# A minibinder against a bacterial allophanate hydrolase C-terminal domain-containing protein

Target sequence: MDNLRMFVNGQAMSGGSLNTALAGARFLGPATTAPLYRFYSVRDEFPGLHPVGAGGHAVPGELYEVTYEILREHLLPGEPPELELGVIELADGSGTLSMRMRAEALRAPGVTDISEAGGWRAHLAGTGR

Starting binder, 77 residues: SRRSKYWKNVSDEELEFIAHLAMELYEGRVDLEEVKAQAPYLSEDAKEIVRDILRSYFKDMGDEEFERLMRELGVLD

The predicted pose of the binder on its target:
């Protein structure tokens, strides 16, 4: 059974509240998307990437090597309805599995474009009050 | 609609197919004949996920045309 490469950019990152879902996974290091995405906060609970044709940003996150068991049993069950499994392009041009923001969720209440923040950690650091 | 929290109903074989499909679509190598061939073996939860992935790939396709295609592929009743 081959392992999967997974990009995470929110609460599943190191230090995040859901990182324990990745306890059995191999950390591959920090990574950044190609500059092809807008980045959204959903009620300041979690973020989501959305691909765009123009005005995109490189978004920092982390890469993990996960088993199908980890993905099916620990990561995917906790994913909110605004996100869907897809592929994103990394800065090196390679594709990787990641959760992406559904197009229909972009207009939902509580969704804010945070592309200028420099990633989820930077966004949370700036939201103090 | 059904959300990602129901992924536990998807088998390892189905998840492998879904992951492979997502990567093929990213690479521009969509093989709708392969989807059609696999459809009879997919659970309803897996079919819903396949439709979600294909919706993203065919984002410019109108809803009625997209549903017709999903029925032709066997991933929508």
């Amino acid at each position: 059974m081959d392992n999967l490469r997974m990009f995470v950019n929110g609460q599943a990152m190191s230090g995040g509240s859901l990182n324990t879902a990745l306890a059995g996974a191999r950390f591959l290091g920090p990574a950044t998307t190609a500059p092809l995405y807008r980045f959204y906060s959903v009620r300041d609970e979690f973020p989501g990437l959305h691909p765009v044709g123009a005005g995109g940003h490189a978004v920092p996150g982390e890469l993990y090597e996960v088993t199908y068991e980890i993905l099916r049993e620990h990561l995917l069950p906790g994913e909110p309805p605004e996100l869907e499994l897809g592929v994103i392009e990394l800065a090196d041009g390679s594709g990787t599995l990641s959760m992406r923001m559904r197009a229909e969720a972009l207009r939902a209440p509580g969704v804010t474009d945070i592309s200028e923040a420099g990633g989820w950690r930077a966004h949370l650091a700036g939201t103090g009050r | 609609s059904r959300r990602s929290k129901y992924w536990k109903n998807v088998s390892d074989e189905e998840l492998e197919f879904i992951a492979h499909l997502a990567m093929e679509l990213y690479e521009g190598r969509v093989d709708l004949e392969e989807v059609k061939a696999q459809a009879p073996y997919l659970s309803e939860d897996a079919k819903e996920i396949v439709r979600d992935i294909l919706r993203s790939y065919f984002k410019d396709m109108g809803d009625e045309e997209f549903e017709r295609l999903m029925r032709e592929l066997g991933v929508l009743d």

The site has a helical side, with target Tyr68, Leu71, Arg72, Leu76 and Pro77, and a strand side, with target Leu85, Val87, Glu89 and Gly95. Target Pro81 and Arg102 lie in neighboring loops. The binder lays its second helix across both sides, while its N-terminus, first helix and fourth helix make flanking contacts.

Each mutant carries one substitution in the binder and is compared with the template, the best design up to that point. All structures and binding effects here are computed, and only experiments could confirm them.

## The N-terminal segment and the target's helical side

Lys5Leu leaves computed binding about the same, and the template keeps lysine. Neither side chain at this first-helix position holds a steady contact with the target. The binder shifts, losing the contacts of its Lys8 with target Pro77 and its Met23 with target Val87, at no evident net cost.

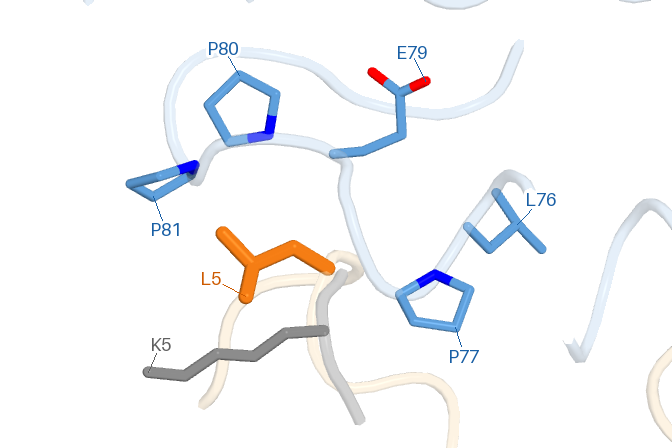
Lys5Leu near target Leu76, Pro77 and Pro81, with the old side chain gray, the new one orange and target residues blue. Throughout, dashed lines are the polar contacts of just the one model drawn; the text goes by what most predictions agree on, which may be fewer bonds.

Arg3Phe is favored by the calculation and enters the template. The arginine, in the binder's N-terminal loop, touches target Pro81 but brings its positive charge close to target Arg102. Phenylalanine rests against Arg102 instead. Replacing a likely repulsion with an aromatic surface is a plausible source of the gain.

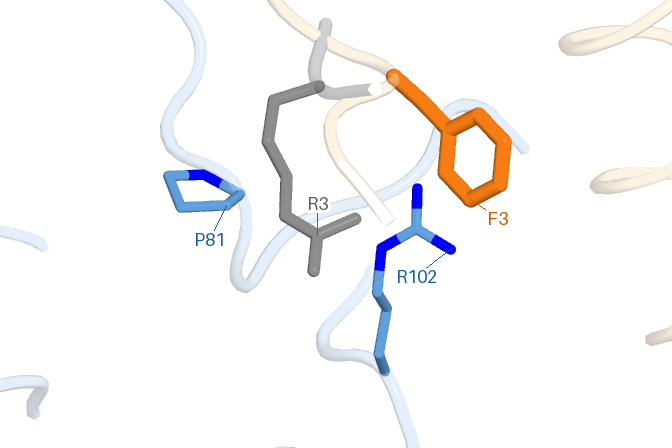
Arg3Phe with target Pro81 and Arg102.

With Glu16Val, computed binding drops sharply, and the binder can no longer be placed reliably. In the template this second-helix glutamate lies against target Met1 and Tyr68. Valine is shorter and, being branched close to the backbone, less suited to a helix, so both reach and helix stability may suffer.

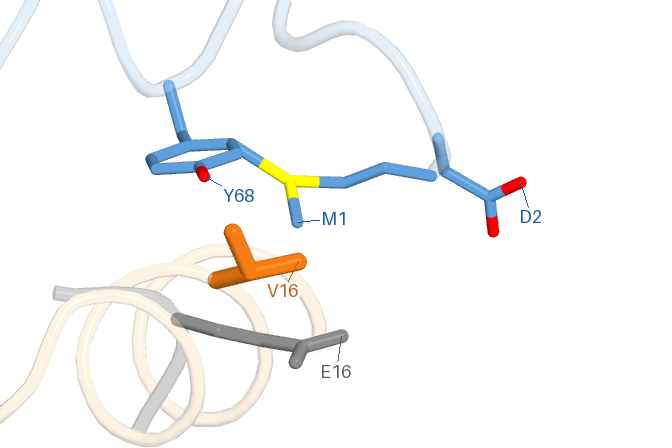
Glu16Val with target Met1, Asp2 and Tyr68.

Lys8Arg raises computed binding and joins Phe3 in the template. Like lysine, the arginine leans from the first helix onto target Pro77, but it adds a hydrogen bond to the backbone of target Glu73. That bond probably explains the improvement, which comes even though binder Phe3 loses its contact with target Arg102.

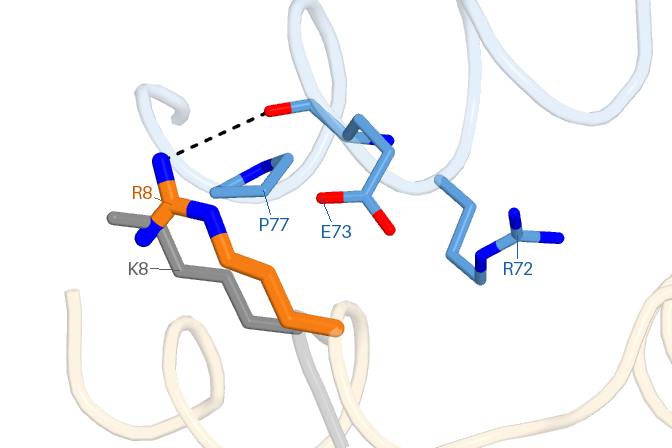
Lys8Arg with target Arg72, Glu73 and Pro77.

## The strand side and the Arg102 loop

The calculation strongly disfavors Asp52His. The aspartate, on the fourth helix, forms a salt bridge with target Arg102, although it also sits near the like charge of target Glu84. Histidine gives up the bridge and meets target Val87, with the binder in a different pose. The charge pair may help position this template, though the rearrangement makes the cause hard to isolate.

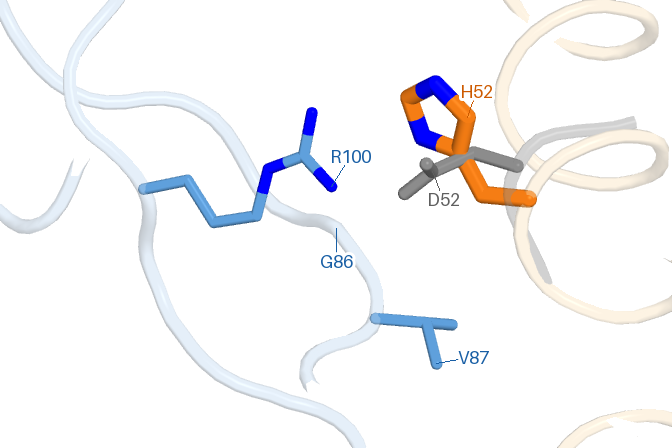
Asp52His with target Gly86, Val87 and Arg100, the old binder laid onto the new pose.

Computed binding falls steeply for Tyr26Leu, whose position on the target becomes uncertain. The second-helix tyrosine covers target Val87 and Gly95 and hydrogen-bonds to target Glu89. Leucine offers neither the hydroxyl nor a flat ring to lie over the glycine, so hydrophobicity alone seems insufficient here.

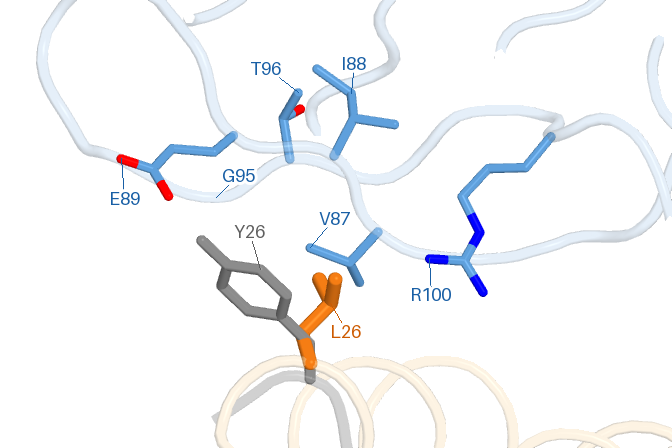
Tyr26Leu, laid onto the template's pose, with target Val87, Glu89 and Gly95.

Arg2Val is heavily disfavored by the calculation. Valine removes a positive charge near target Arg102 but finds no steady partner, and the binder shifts. Binder Leu15 gains a contact with target Leu76, and binder Tyr26 with target Ser94. However, binder Ser4 and Arg8 leave target Pro77, and Arg8 loses its backbone hydrogen bond. Disruption around the first helix may outweigh any electrostatic relief.

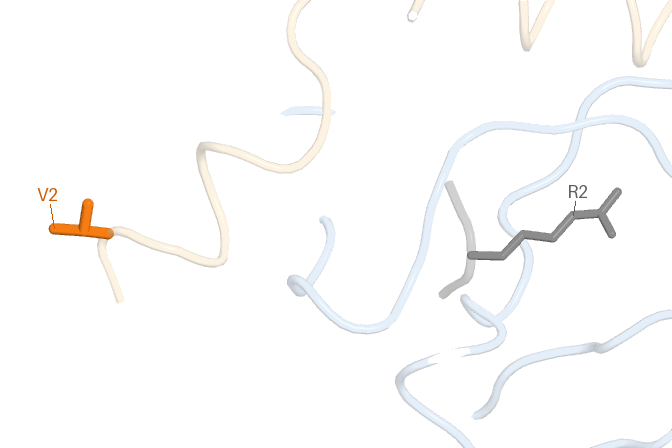
Arg2Val, the old binder laid onto the new pose, with no target residue close enough to draw.

Ser56Glu sends computed binding far down and yields no dependable model of the complex. In the template this fourth-helix serine hydrogen-bonds to target Glu84. Glutamate would put a longer side chain, and a like charge, beside that carboxylate.

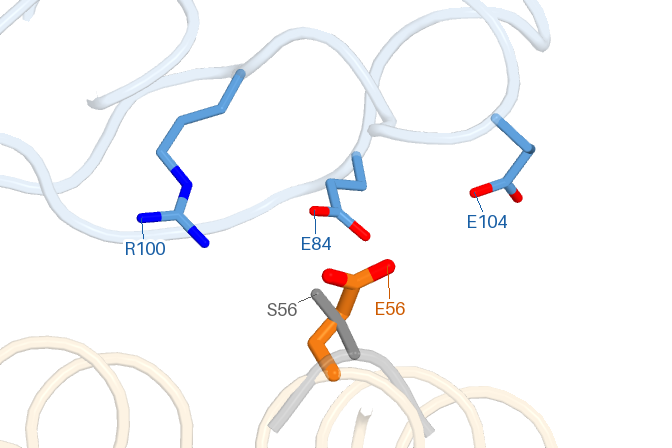
Ser56Glu, laid onto the template's pose, with target Glu84, Arg100 and Glu104.

Ser56Lys is also strongly disfavored by the calculation, again without a trustworthy placement. Lysine could in principle pair with target Glu84, though target Arg100 and Arg102 are nearby. Since both charges fare badly, the simplest inference is that this position suits a small, neutral side chain.

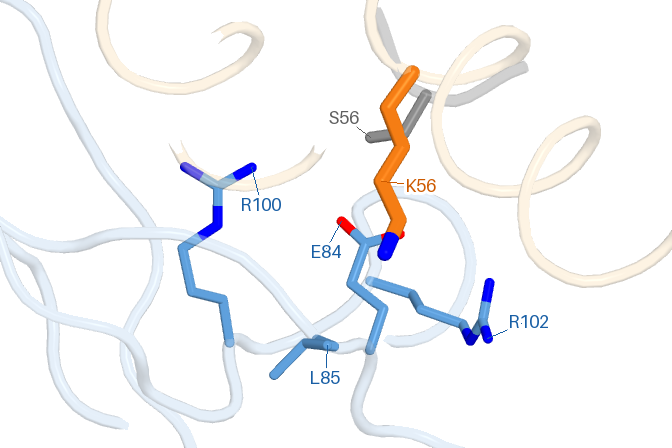
Ser56Lys, laid onto the template's pose, with target Glu84, Arg100 and Arg102.

## Around target Leu76, Leu85 and Tyr68

For Arg8Pro, computed binding goes down sharply and the docking is unresolved. Proline cannot reproduce the arginine's hydrogen bond to the target Glu73 backbone and is unlikely to cover target Pro77 as well. Lacking an amide hydrogen, it may also distort the first helix.

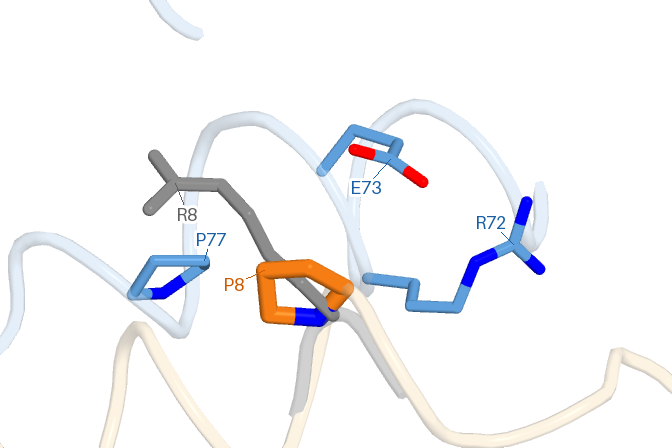
Arg8Pro, laid onto the template's pose, with target Arg72, Glu73 and Pro77.

The calculation disfavors Trp7Phe by a wide margin and finds no convincing arrangement for the complex. From the first helix, the tryptophan spans target Leu76, Pro77 and Leu85. Phenylalanine remains aromatic, but its smaller ring probably cannot fill this hydrophobic patch.

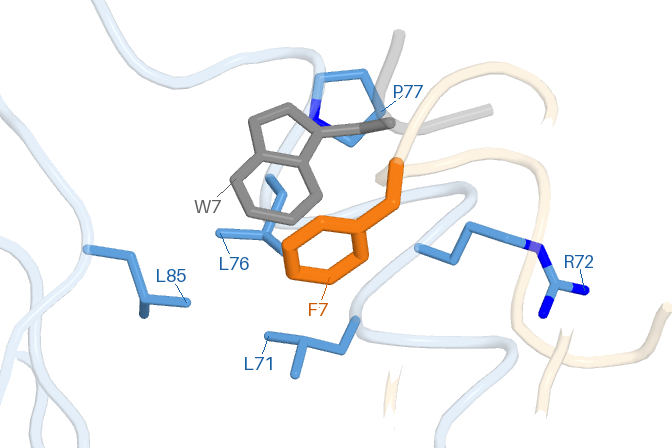
Trp7Phe, laid onto the template's pose, with target Leu76, Pro77 and Leu85.

Ile18Trp lowers computed binding. The second-helix isoleucine only grazes target Leu85, whereas tryptophan makes fuller contact. Binder Val10 gains a backbone hydrogen bond to target Arg72, and binder Met23 reaches target Gly95. But binder Ser4 leaves target Pro77, and binder Arg8 loses its bond to the target Glu73 backbone. The large ring may be accommodated at the first helix's expense.

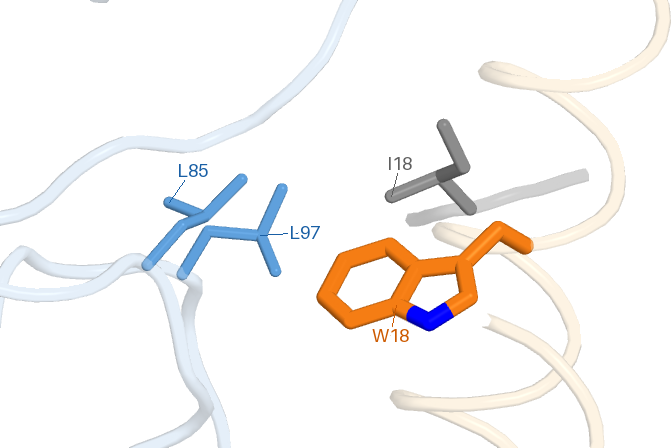
Ile18Trp with target Leu85 and Leu97.

Asp12Gln brings a large fall in computed binding, with the binder's placement in doubt. Near the start of the second helix, the aspartate touches target Met1 and Tyr68 and forms a salt bridge with target Arg72. Glutamine is neutral and longer, so the charge pair, and perhaps the close fit, appears important.

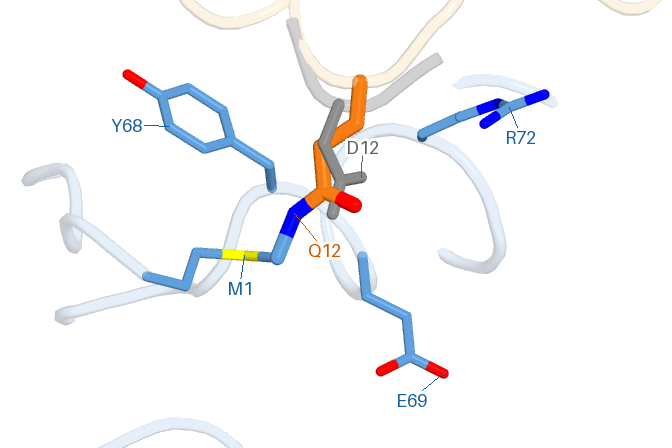
Asp12Gln with target Met1, Tyr68 and Arg72.

Ala19Ser is disfavored by the calculation. Both residues touch target Leu4 from the middle of the second helix, but in the mutant binder Asp12 loses contact with target Tyr68. A hydroxyl is probably less welcome than a plain methyl group against this nonpolar surface.

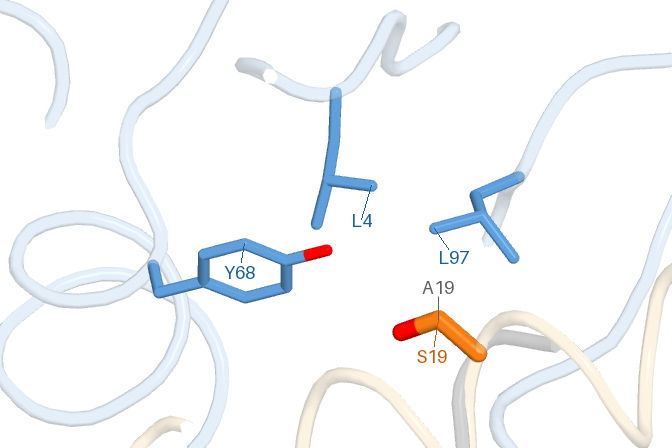
Ala19Ser with target Leu4, Tyr68 and Leu97.

Computed binding goes far down with Leu15Tyr, and no reliable binding mode emerges. The second-helix leucine nestles among target Tyr68, Leu71 and Arg72. A longer, rigid ring with a polar tip likely overfills that space.

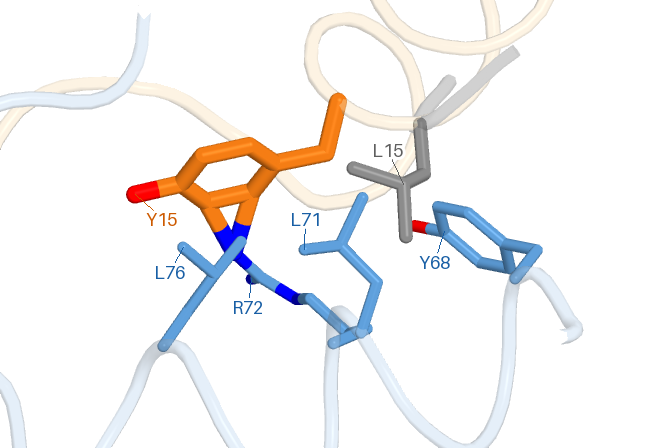
Leu15Tyr with target Tyr68, Leu71, Arg72 and Leu76.

## The Leu85 strand and the binder's periphery

Ala22Leu is strongly favored by the calculation and is carried into the template. The alanine, on the second helix, only brushes target Val87 and Leu97. Leucine settles against target Leu85 and Gly86, and binder Met23 gains contact with target Gly95. Filling an underpacked spot over the strand is the likely benefit. The binder's Asp52 salt bridge to target Arg102 and its Ser56 hydrogen bond to target Glu84 both disappear, so neither is indispensable in this model.

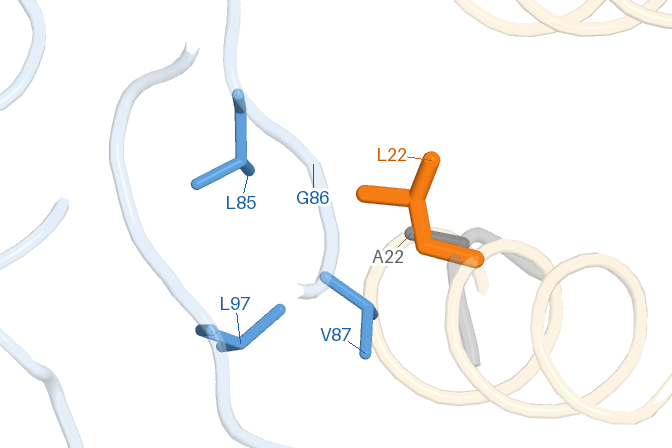
Ala22Leu with target Leu85, Gly86, Val87 and Leu97.

Glu33Asp makes no appreciable difference to computed binding, so glutamate stays. This third-helix position has no lasting target contact with either residue, and the substitution preserves its charge.

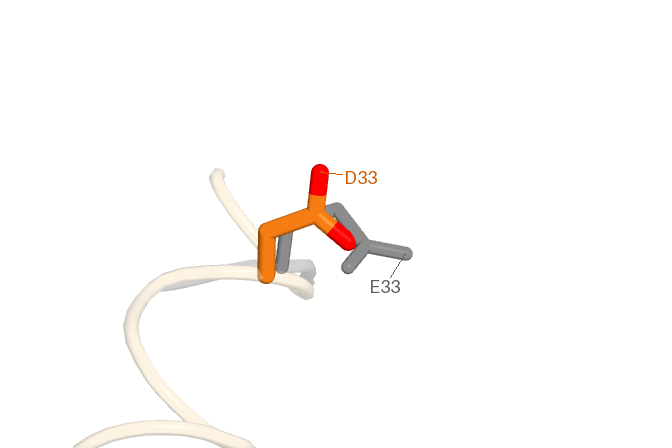
Glu33Asp, with no target residue close enough to draw.

With Trp7Met, computed binding declines steeply. In the current template the tryptophan contacts target Leu76. Methionine touches both Leu76 and target Leu85, while binder Phe3 also reaches Leu85 and binder Leu22 reaches target Leu97. Against this, binder Ser1 loses its backbone hydrogen bonds to target Glu79 and Pro80. Taken with Trp7Phe, this suggests that the broad, rigid indole seats the N-terminal segment in a way smaller side chains cannot.

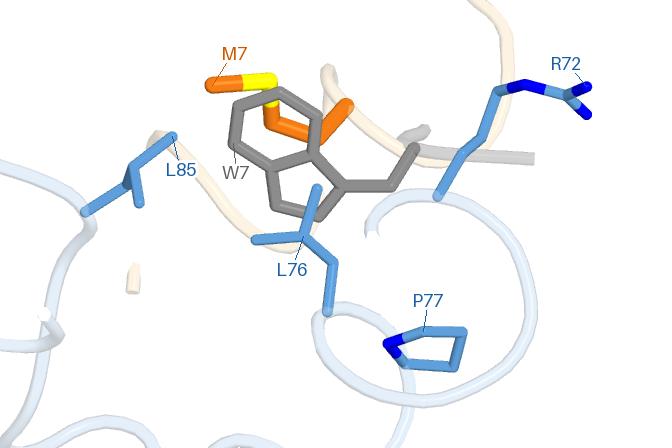
Trp7Met with target Leu76, Pro77 and Leu85.

## What the target wants from a binder

The best design combines Arg3Phe, Lys8Arg and Ala22Leu. Its computed binding is far above that of the starting binder, and its interface is modelled with confidence.

Final sequence: SRFSKYWRNVSDEELEFIAHLLMELYEGRVDLEEVKAQAPYLSEDAKEIVRDILRSYFKDMGDEEFERLMRELGVLD

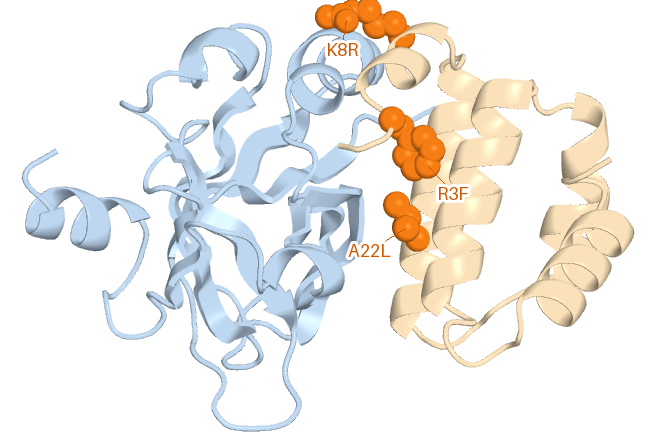
The final complex, with the target pale blue, the binder pale orange and the side chains that differ from the start as orange spheres.

The predictions favor a second helix with closely fitted side chains. On the target's helical side, that means binder Asp12 paired with target Arg72, Leu15 among target Tyr68, Leu71 and Arg72, and Glu16 against target Met1 and Tyr68. Toward the strands, it means a small nonpolar residue at binder position 19, leucine at 22 over target Leu85 and Gly86, and tyrosine at 26 to cover target Val87 and Gly95 and bond to Glu89.

On the first helix, the models prefer tryptophan at position 7 against target Leu76, and arginine at 8, which in the final design lies on target Pro77 and engages both the backbone and carboxylate of target Glu73. Phenylalanine is preferred to arginine at binder position 3, although it keeps no steady contact in the final model. Binder positions 5 and 33 tolerate the substitutions tried.

The predictions argue against bulky aromatics at binder positions 15 and 18, smaller side chains at 7, proline at 8, valine at 16, and loss of the charge at 12. They also disfavor valine at 2, histidine at 52 and long charged residues at 56, though these were tried only before Leu22 was introduced. Added contact or relief of a like charge appears to help only when the rest of the interface stays well seated.